# Fitting a minibinder to a DUF721 surface

How does a small helical protein cover a greasy stripe while satisfying the polar groups around it? That was the problem posed by this site on a DUF721 domain-containing protein from Alcaligenaceae, where a helix displayed aliphatic side chains among polar and charged ones, next to the exposed backbone of a strand.

The target sequence was: MKSHRNYRQPPTFHTAIEWLEQEQATGEVLQRARTILKLQPLLVSVLGTELTKQCLIINYTGGTLRLAVANNACAAKIKQLAPSMMRHLNKHGLALQNVELKVIRSTT

The starting minibinder, 77 residues long, was: SEAEELEPQLDEVTELTDTMAQLIPPNKRQIYNLFGEFADAMMRRLRKAGAPESTRRRLRRRADRVLERMERIIAAN

A model of the two together, with the target as the first chain:
């Protein structure tokens, strides 16, 4: 019932958490949550609700927004919209330089 | 103390839970996972600081109640 990180989280985030040398990161986790809460409505305004439902915000670091997408068709649509998406997000104070897409392949 | 620094952060997590209810479903799960990470990090800070067991249990229970509420928000889709 309680969150078990191993089966509920993307694998790359588990690797980052194992950085115990950077521990005491409660504030960083909060900032990541604030970022997602800010970004979702902006993504909805550019991509629309239905396409945004096919995305997961992985992170936003170093000017790169990383999205996991459900299939290649969604990835192609988002690639087509990426210039508009970057303009919109940057109008709202982000300094986005790049959008990276990772397709999470669903079986069949 | 570490507990005094963590209480306002935990208050913020509680307030963000209300905002989470307005998110679309994929981002609800993402926020839930992040706050699970918050709770784990909070407990590590408390243990490293030597916080009393009663303090650790109290803050853990607060975090668990928030996570349980988030589970209900996700399930209520």
């Amino acid at each position: 019932m309680k969150s078990h990180r191993n089966y509920r989280q993307p694998p790359t985030f588990h690797t980052a958490i194992e950085w115990l040398e950077q521990e005491q990161a409660t504030g960083e986790v909060l900032q990541r949550a604030r970022t997602i809460l800010k970004l979702q409505p902006l993504l909805v305004s550019v991509l629309g609700t239905e396409l945004t439902k096919q995305c997961l915000i992985i992170n936003y670091t170093g000017g790169t927004l990383r999205l996991a997408v459900a299939n290649n068709a969604c990835a192609a649509k988002i690639k087509q919209l990426a210039p508009s998406m970057m303009r919109h997000l940057n109008k709202h104070g982000l300094a986005l330089q790049n959008v990276e897409l990772k397709v999470i392949r669903s079986t069949t | 103390s570490e507990a005094e620094e963590l209480e306002p952060q935990l208050d913020e997590v509680t307030e963000l839970t209300d905002t989470m209810a307005q998110l679309i479903p994929p981002n609800k799960r993402q926020i839930y996972n992040l706050f699970g990470e918050f709770a784990d990090a909070m407990m590590r800070r408390l243990r490293k600081a030597g916080a009393p067991e009663s303090t650790r249990r109290r803050l853990r229970r607060r975090a668990d109640r928030v996570l349980e509420r988030m589970e209900r928000i996700i399930a209520a889709n």

Each step applied one or two mutations to the baseline, the best design up to that point. Every structure and every gain or loss in binding came from computation, with no experiment to confirm it.

## Step 1: p.Gln30Asp

The first mutation, p.Gln30Asp in the binder's second helix, ranked worse. Glutamine had rested against target Ile36 and Leu56 and hydrogen-bonded to the backbone of Ile57. The variant could not be placed reliably, so it remained only an inference that a short, charged side chain suited this greasy patch poorly.

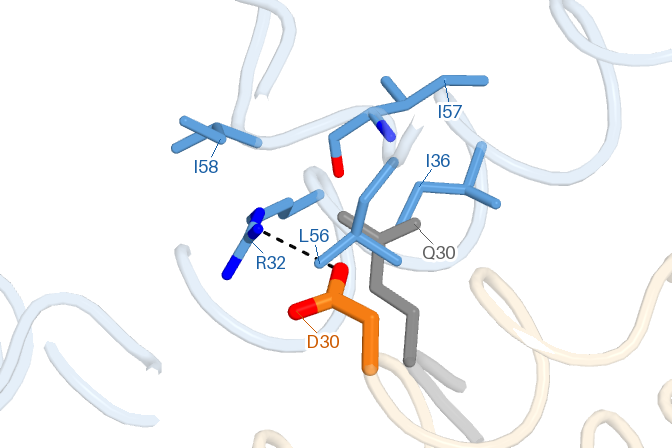
The p.Gln30Asp site, with the old side chain gray, the new one orange, and target residues including Ile36, Leu56 and Ile57 blue. Dashes in these pictures mark polar contacts in a single prediction; a bond that most other predictions lack is treated as absent in the text.

## Step 2: p.Gln30Met

At the same position, p.Gln30Met ranked about level and was not kept. Methionine gave up the hydrogen bond but retained target Ile36 and Leu56 and reached Pro11, in a shifted pose with new contacts elsewhere. A long, uncharged side chain seemed to be enough here.

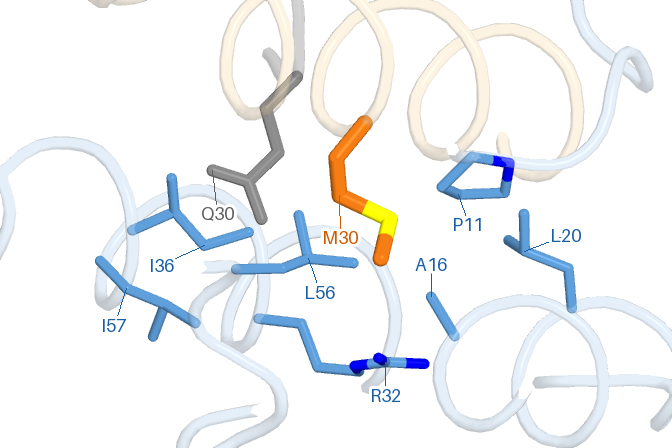
The p.Gln30Met mutation beside target Pro11, Ile36 and Leu56.

## Step 3: p.Thr19Glu and p.Ile24Asp

Together, p.Thr19Glu in the first helix and p.Ile24Asp in the following loop strengthened the modelled interaction and became the baseline. Binder position 19 still touched target Leu37. The aspartate lost target Thr52 but kept Lys53 and a backbone hydrogen bond to Gln40. Nearby, binder Asn27 gained hydrogen bonds to the backbone of target Cys55 and Ile57. These may have helped, but neither mutation could be credited alone.

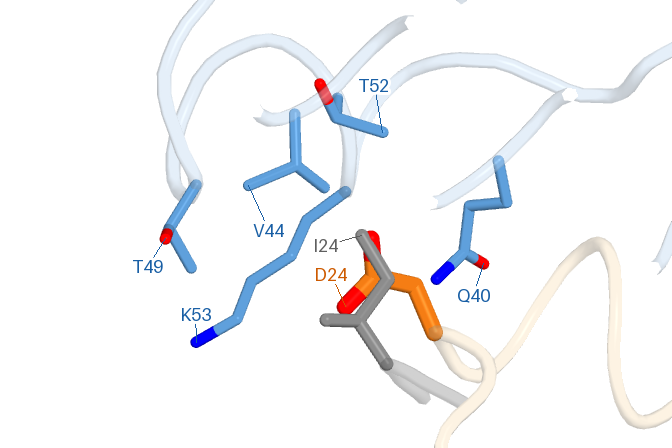
The p.Ile24Asp mutation near target Gln40, Thr52 and Lys53.

## Step 4: p.Phe38Thr

With p.Phe38Thr, in the second helix, the modelled interaction got weaker. The ring had covered target Thr26 and Leu30, whereas threonine touched Ala25 and Thr26. Binder Asn27 also lost two hydrogen bonds. A small polar residue probably could not replace the ring's broad nonpolar surface.

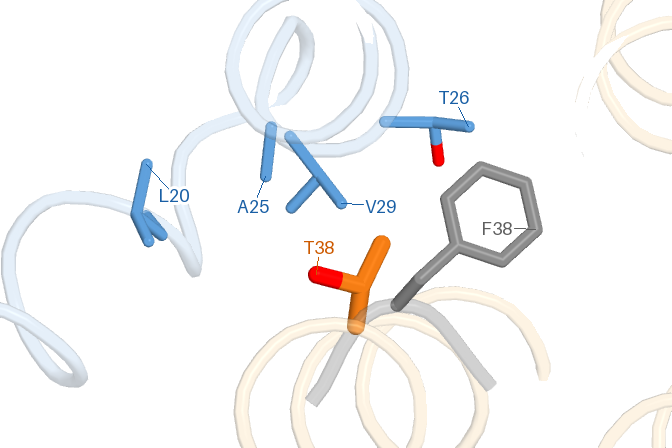
The p.Phe38Thr site near target Ala25, Thr26 and Val29, with the old binder superimposed on the new pose.

## Step 5: p.Asn27Glu

Near the start of that helix, p.Asn27Glu ranked worse. Asparagine had hydrogen-bonded to target Gln40 and the backbone of Cys55 and Ile57; glutamate merely leaned on Gln40 and Leu56. Binder Asp24 lost its contacts too. A carboxylate cannot donate hydrogen bonds as an amide does, which likely mattered beside the strand.

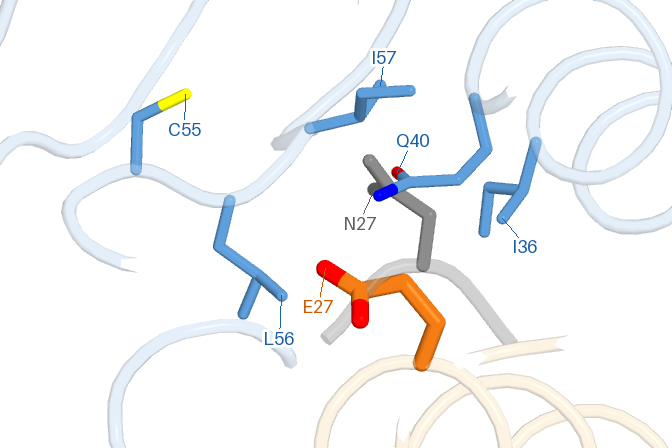
The p.Asn27Glu mutation among target Gln40, Cys55, Leu56 and Ile57.

## Step 6: p.Asn27Gln

The mutation p.Asn27Gln left the ranking essentially unchanged, and asparagine stayed. Glutamine touched target Gln40 and kept only the hydrogen bond to the Cys55 backbone. Since it matches glutamate in length, the comparison suggested that a neutral amide mattered more than exact reach.

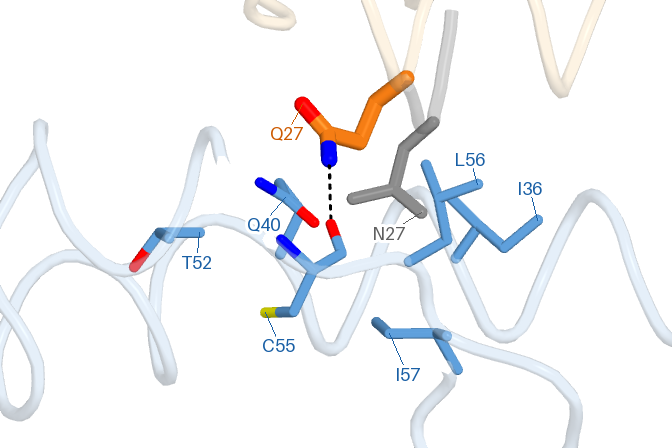
The p.Asn27Gln mutation with target Gln40, Cys55 and Ile57.

## Step 7: p.Gln9Asn

In the first helix, p.Gln9Asn weakened the modelled interaction. Glutamine had hydrogen-bonded to target Thr26 while lying against Leu30, and asparagine kept only the Leu30 contact. Here the amide survived, but one methylene fewer apparently left it out of reach.

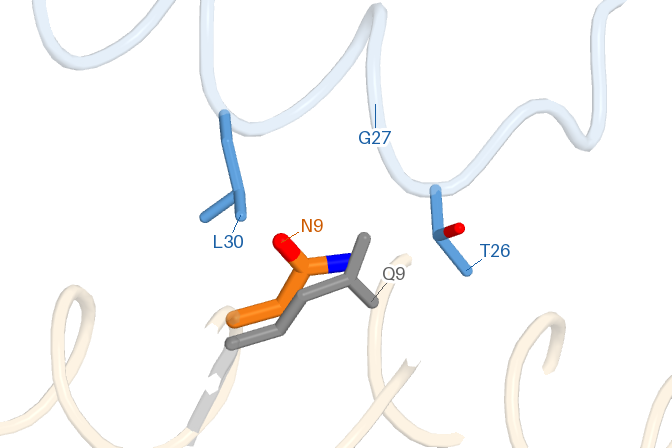
The p.Gln9Asn mutation opposite target Thr26, Gly27 and Leu30.

## Step 8: p.Ala41Leu

Next, p.Ala41Leu in the second helix ranked better and was carried forward. Alanine had only grazed target Gln24 and Thr26, while leucine settled against Ala25 and Thr26. The larger nonpolar side chain presumably filled unused space at this end of the interface.

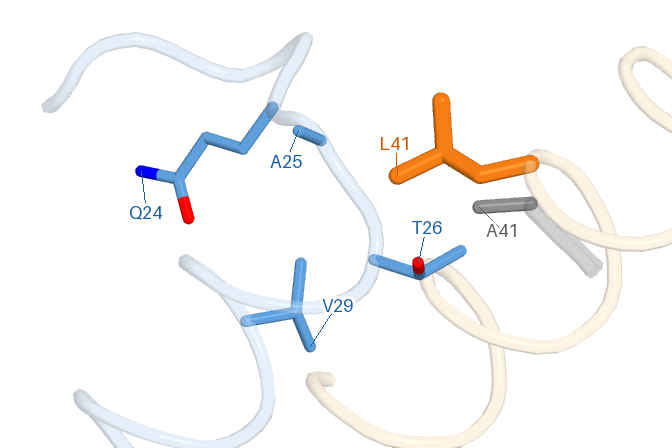
The p.Ala41Leu mutation beside target Gln24, Ala25 and Thr26.

## Step 9: p.Gln9Arg

Back in the first helix, p.Gln9Arg ranked far worse. Arginine kept target Leu30 and formed a salt bridge with target Glu23, as did binder Arg45. However, the hydrogen bond to target Thr26 vanished, along with that from binder Asn27 to target Cys55. The new charge pairs seemed poor compensation, although the contacts did not fully explain so large a drop.

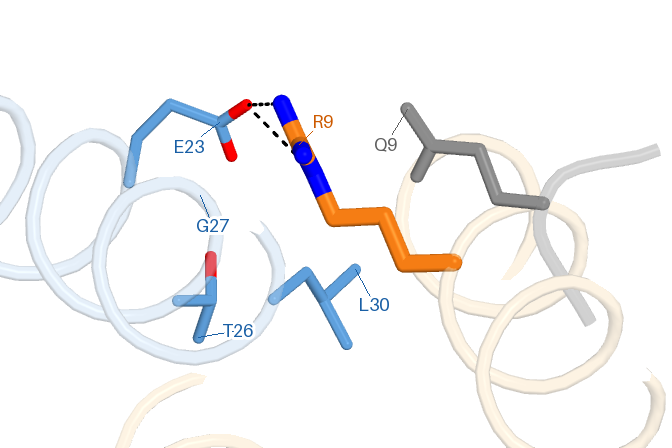
The p.Gln9Arg mutation with target Glu23, Thr26 and Leu30.

## Step 10: p.Gln9His

With p.Gln9His, the modelled interaction again got weaker. Histidine can form hydrogen bonds, yet it touched target Leu30 without bonding to Thr26. Three different replacements had now lost that bond, suggesting that glutamine's length and geometry suited it particularly well.

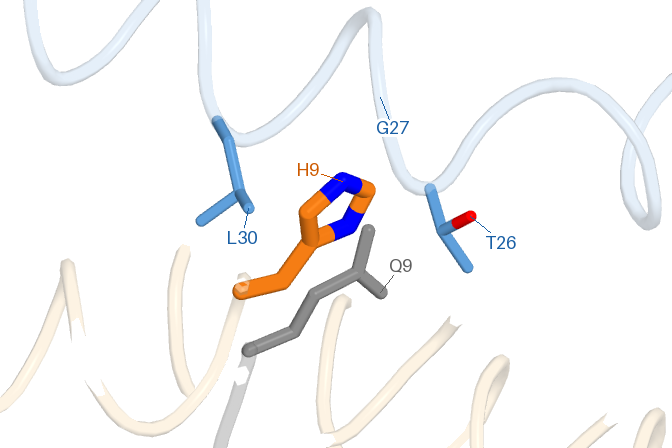
The p.Gln9His mutation facing target Thr26, Gly27 and Leu30.

## Step 11: p.Met20Gln

Later in the first helix, p.Met20Gln made no appreciable difference to the ranking and was set aside. Both side chains only brushed target Leu37, so the added polarity probably had little to disturb.

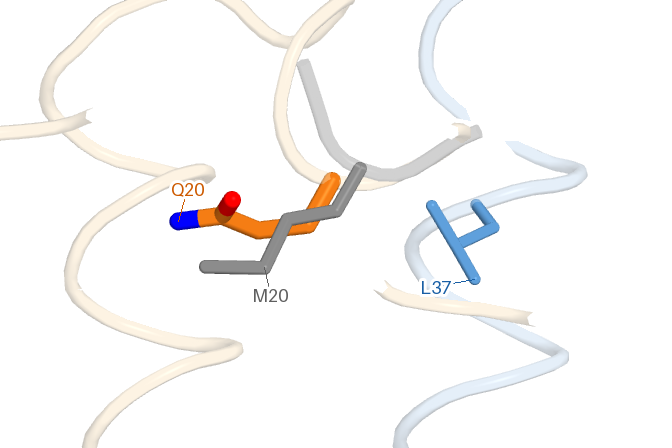
The p.Met20Gln mutation near target Leu37.

## Step 12: p.Arg29Ser

The second-helix mutation p.Arg29Ser ranked better and entered the baseline. Neither residue had a lasting contact with the target, but the pose moved. Binder Leu16 reached target Arg34, and binder Met20 and Pro25 met target Leu37, while binder Leu23 and Asp24 lost interactions with target Gln40. The benefit appeared indirect, with no clear cause among these exchanges.

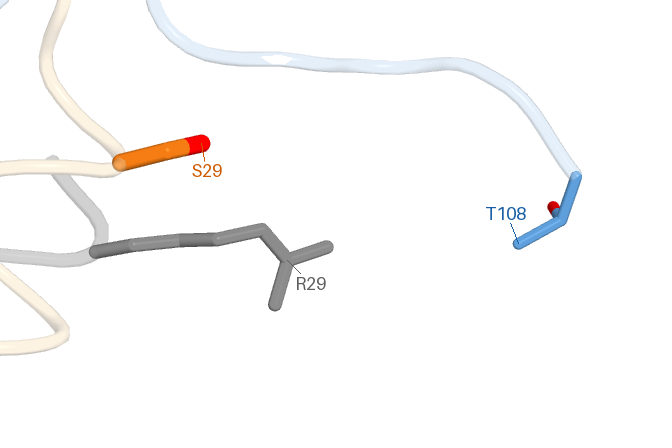
The p.Arg29Ser mutation with target Thr108.

## Step 13: p.Gln9Asp and p.Asn27Ser

Combining p.Gln9Asp and p.Asn27Ser weakened the modelled interaction. Aspartate kept target Leu30 but lost the hydrogen bond to Thr26. Binder Asn27 had been bonded to target Gln40 and the backbone of Lys53 and Cys55, whereas serine scarcely reached the surface. Either loss could have been responsible.

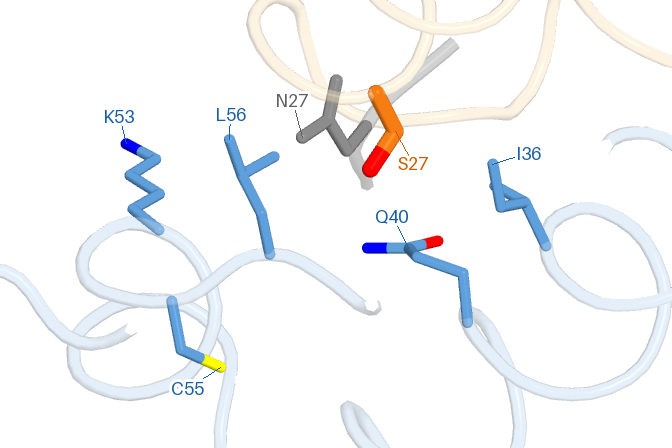
The p.Asn27Ser mutation amid target Gln40, Lys53 and Cys55.

## Step 14: p.Asn33Asp

In the second helix, p.Asn33Asp ranked worse. Neither side chain engaged the target consistently. The binder's loop regained contacts with target Gln40, while binder Glu12, Leu16 and Met20 each lost one. That trade offered no clear explanation.

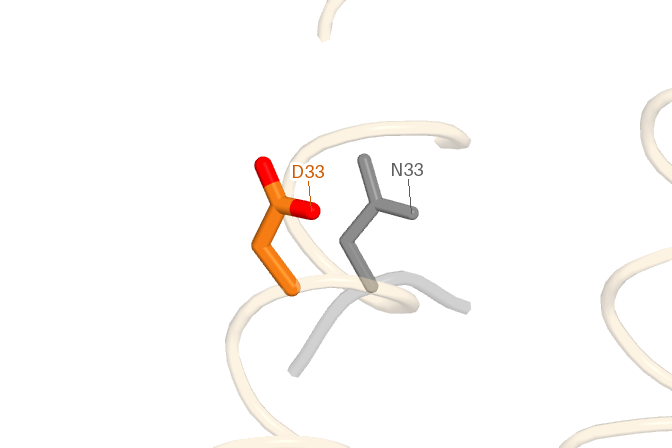
The p.Asn33Asp site, with no target residue close enough to draw.

## Step 15: p.Pro26Gly

At the head of the second helix, p.Pro26Gly ranked about the same, so proline remained. Its ring had touched target Gln40, Val44, Thr52 and Lys53, while glycine only skimmed Leu56. Renewed contacts from binder Leu23 and Asp24 to target Gln40 may have offset the loss.

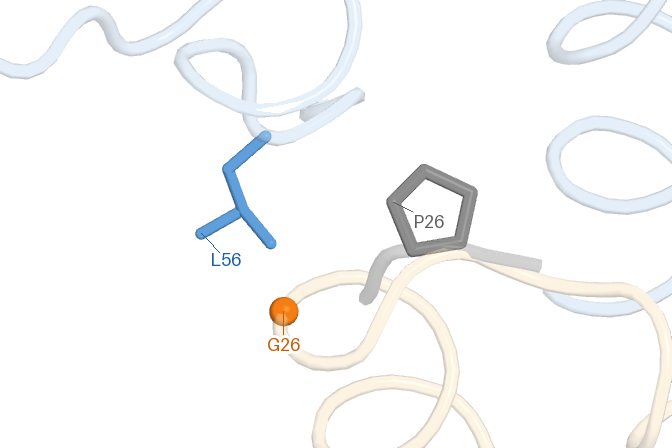
The p.Pro26Gly site near target Leu56, with the old binder overlaid on the new pose.

## Step 16: p.Pro25Glu

With the loop mutation p.Pro25Glu, the modelled interaction got stronger, and the change was kept. Proline had lain against target Leu37 and Gln40; glutamate hardly reached Lys53. Yet binder Leu23 regained target Gln40, and binder Asp24 recovered target Lys53 and its backbone bond to Gln40. Removing a rigid proline may have let the loop settle, although similar contacts had returned in the previous two steps without benefit.

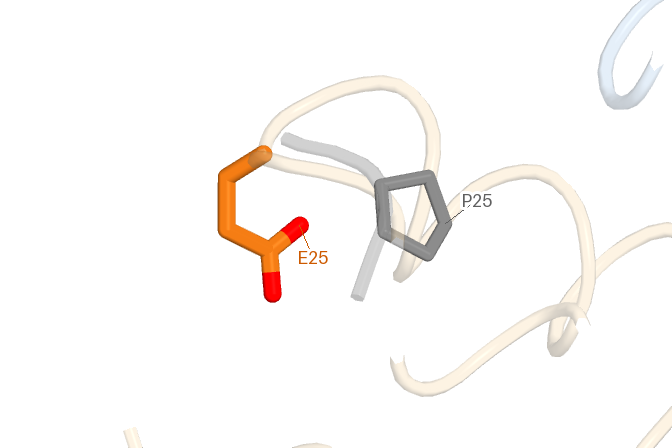
The p.Pro25Glu site, with the old binder overlaid on the new pose and no target residue near enough to show.

## The design with p.Thr19Glu, p.Ile24Asp, p.Pro25Glu, p.Arg29Ser and p.Ala41Leu

The best design carried these five mutations, ranked far better than the start and had a confidently predicted interface.

Its sequence was: SEAEELEPQLDEVTELTDEMAQLDEPNKSQIYNLFGEFADLMMRRLRKAGAPESTRRRLRRRADRVLERMERIIAAN

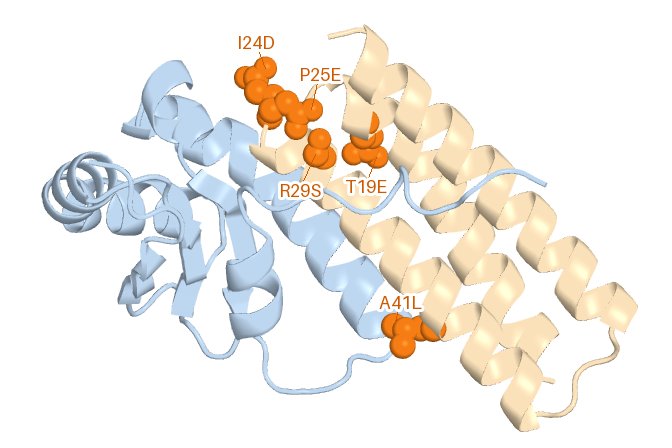
The final complex, with the target pale blue, the binder pale orange and the mutated side chains as orange spheres.

So what did this target want? The predictions favored nonpolar cover along its helix: binder Leu16 and Leu23 on target Leu37, binder Ile31, Leu34 and Phe35 around target Ala33, and binder Phe38 and Leu41 over target Thr26. Bulk appeared useful at that last spot, where phenylalanine outranked threonine at binder position 38 and leucine outranked alanine at 41.

They also favored well-placed neutral amides: binder Gln9 reaching target Thr26, and asparagine or glutamine at binder position 27 meeting the strand backbone. Binder position 30 accepted long, uncharged glutamine or methionine. Binder Glu25 and Ser29 were preferred despite little direct contact, while Glu19 and Asp24 were supported only as a pair.

The predictions argued against acidic replacements at binder positions 27, 30 and 33, against exchanging Phe38 for a small polar residue, and against giving up the Gln9 hydrogen bond, even for a salt bridge.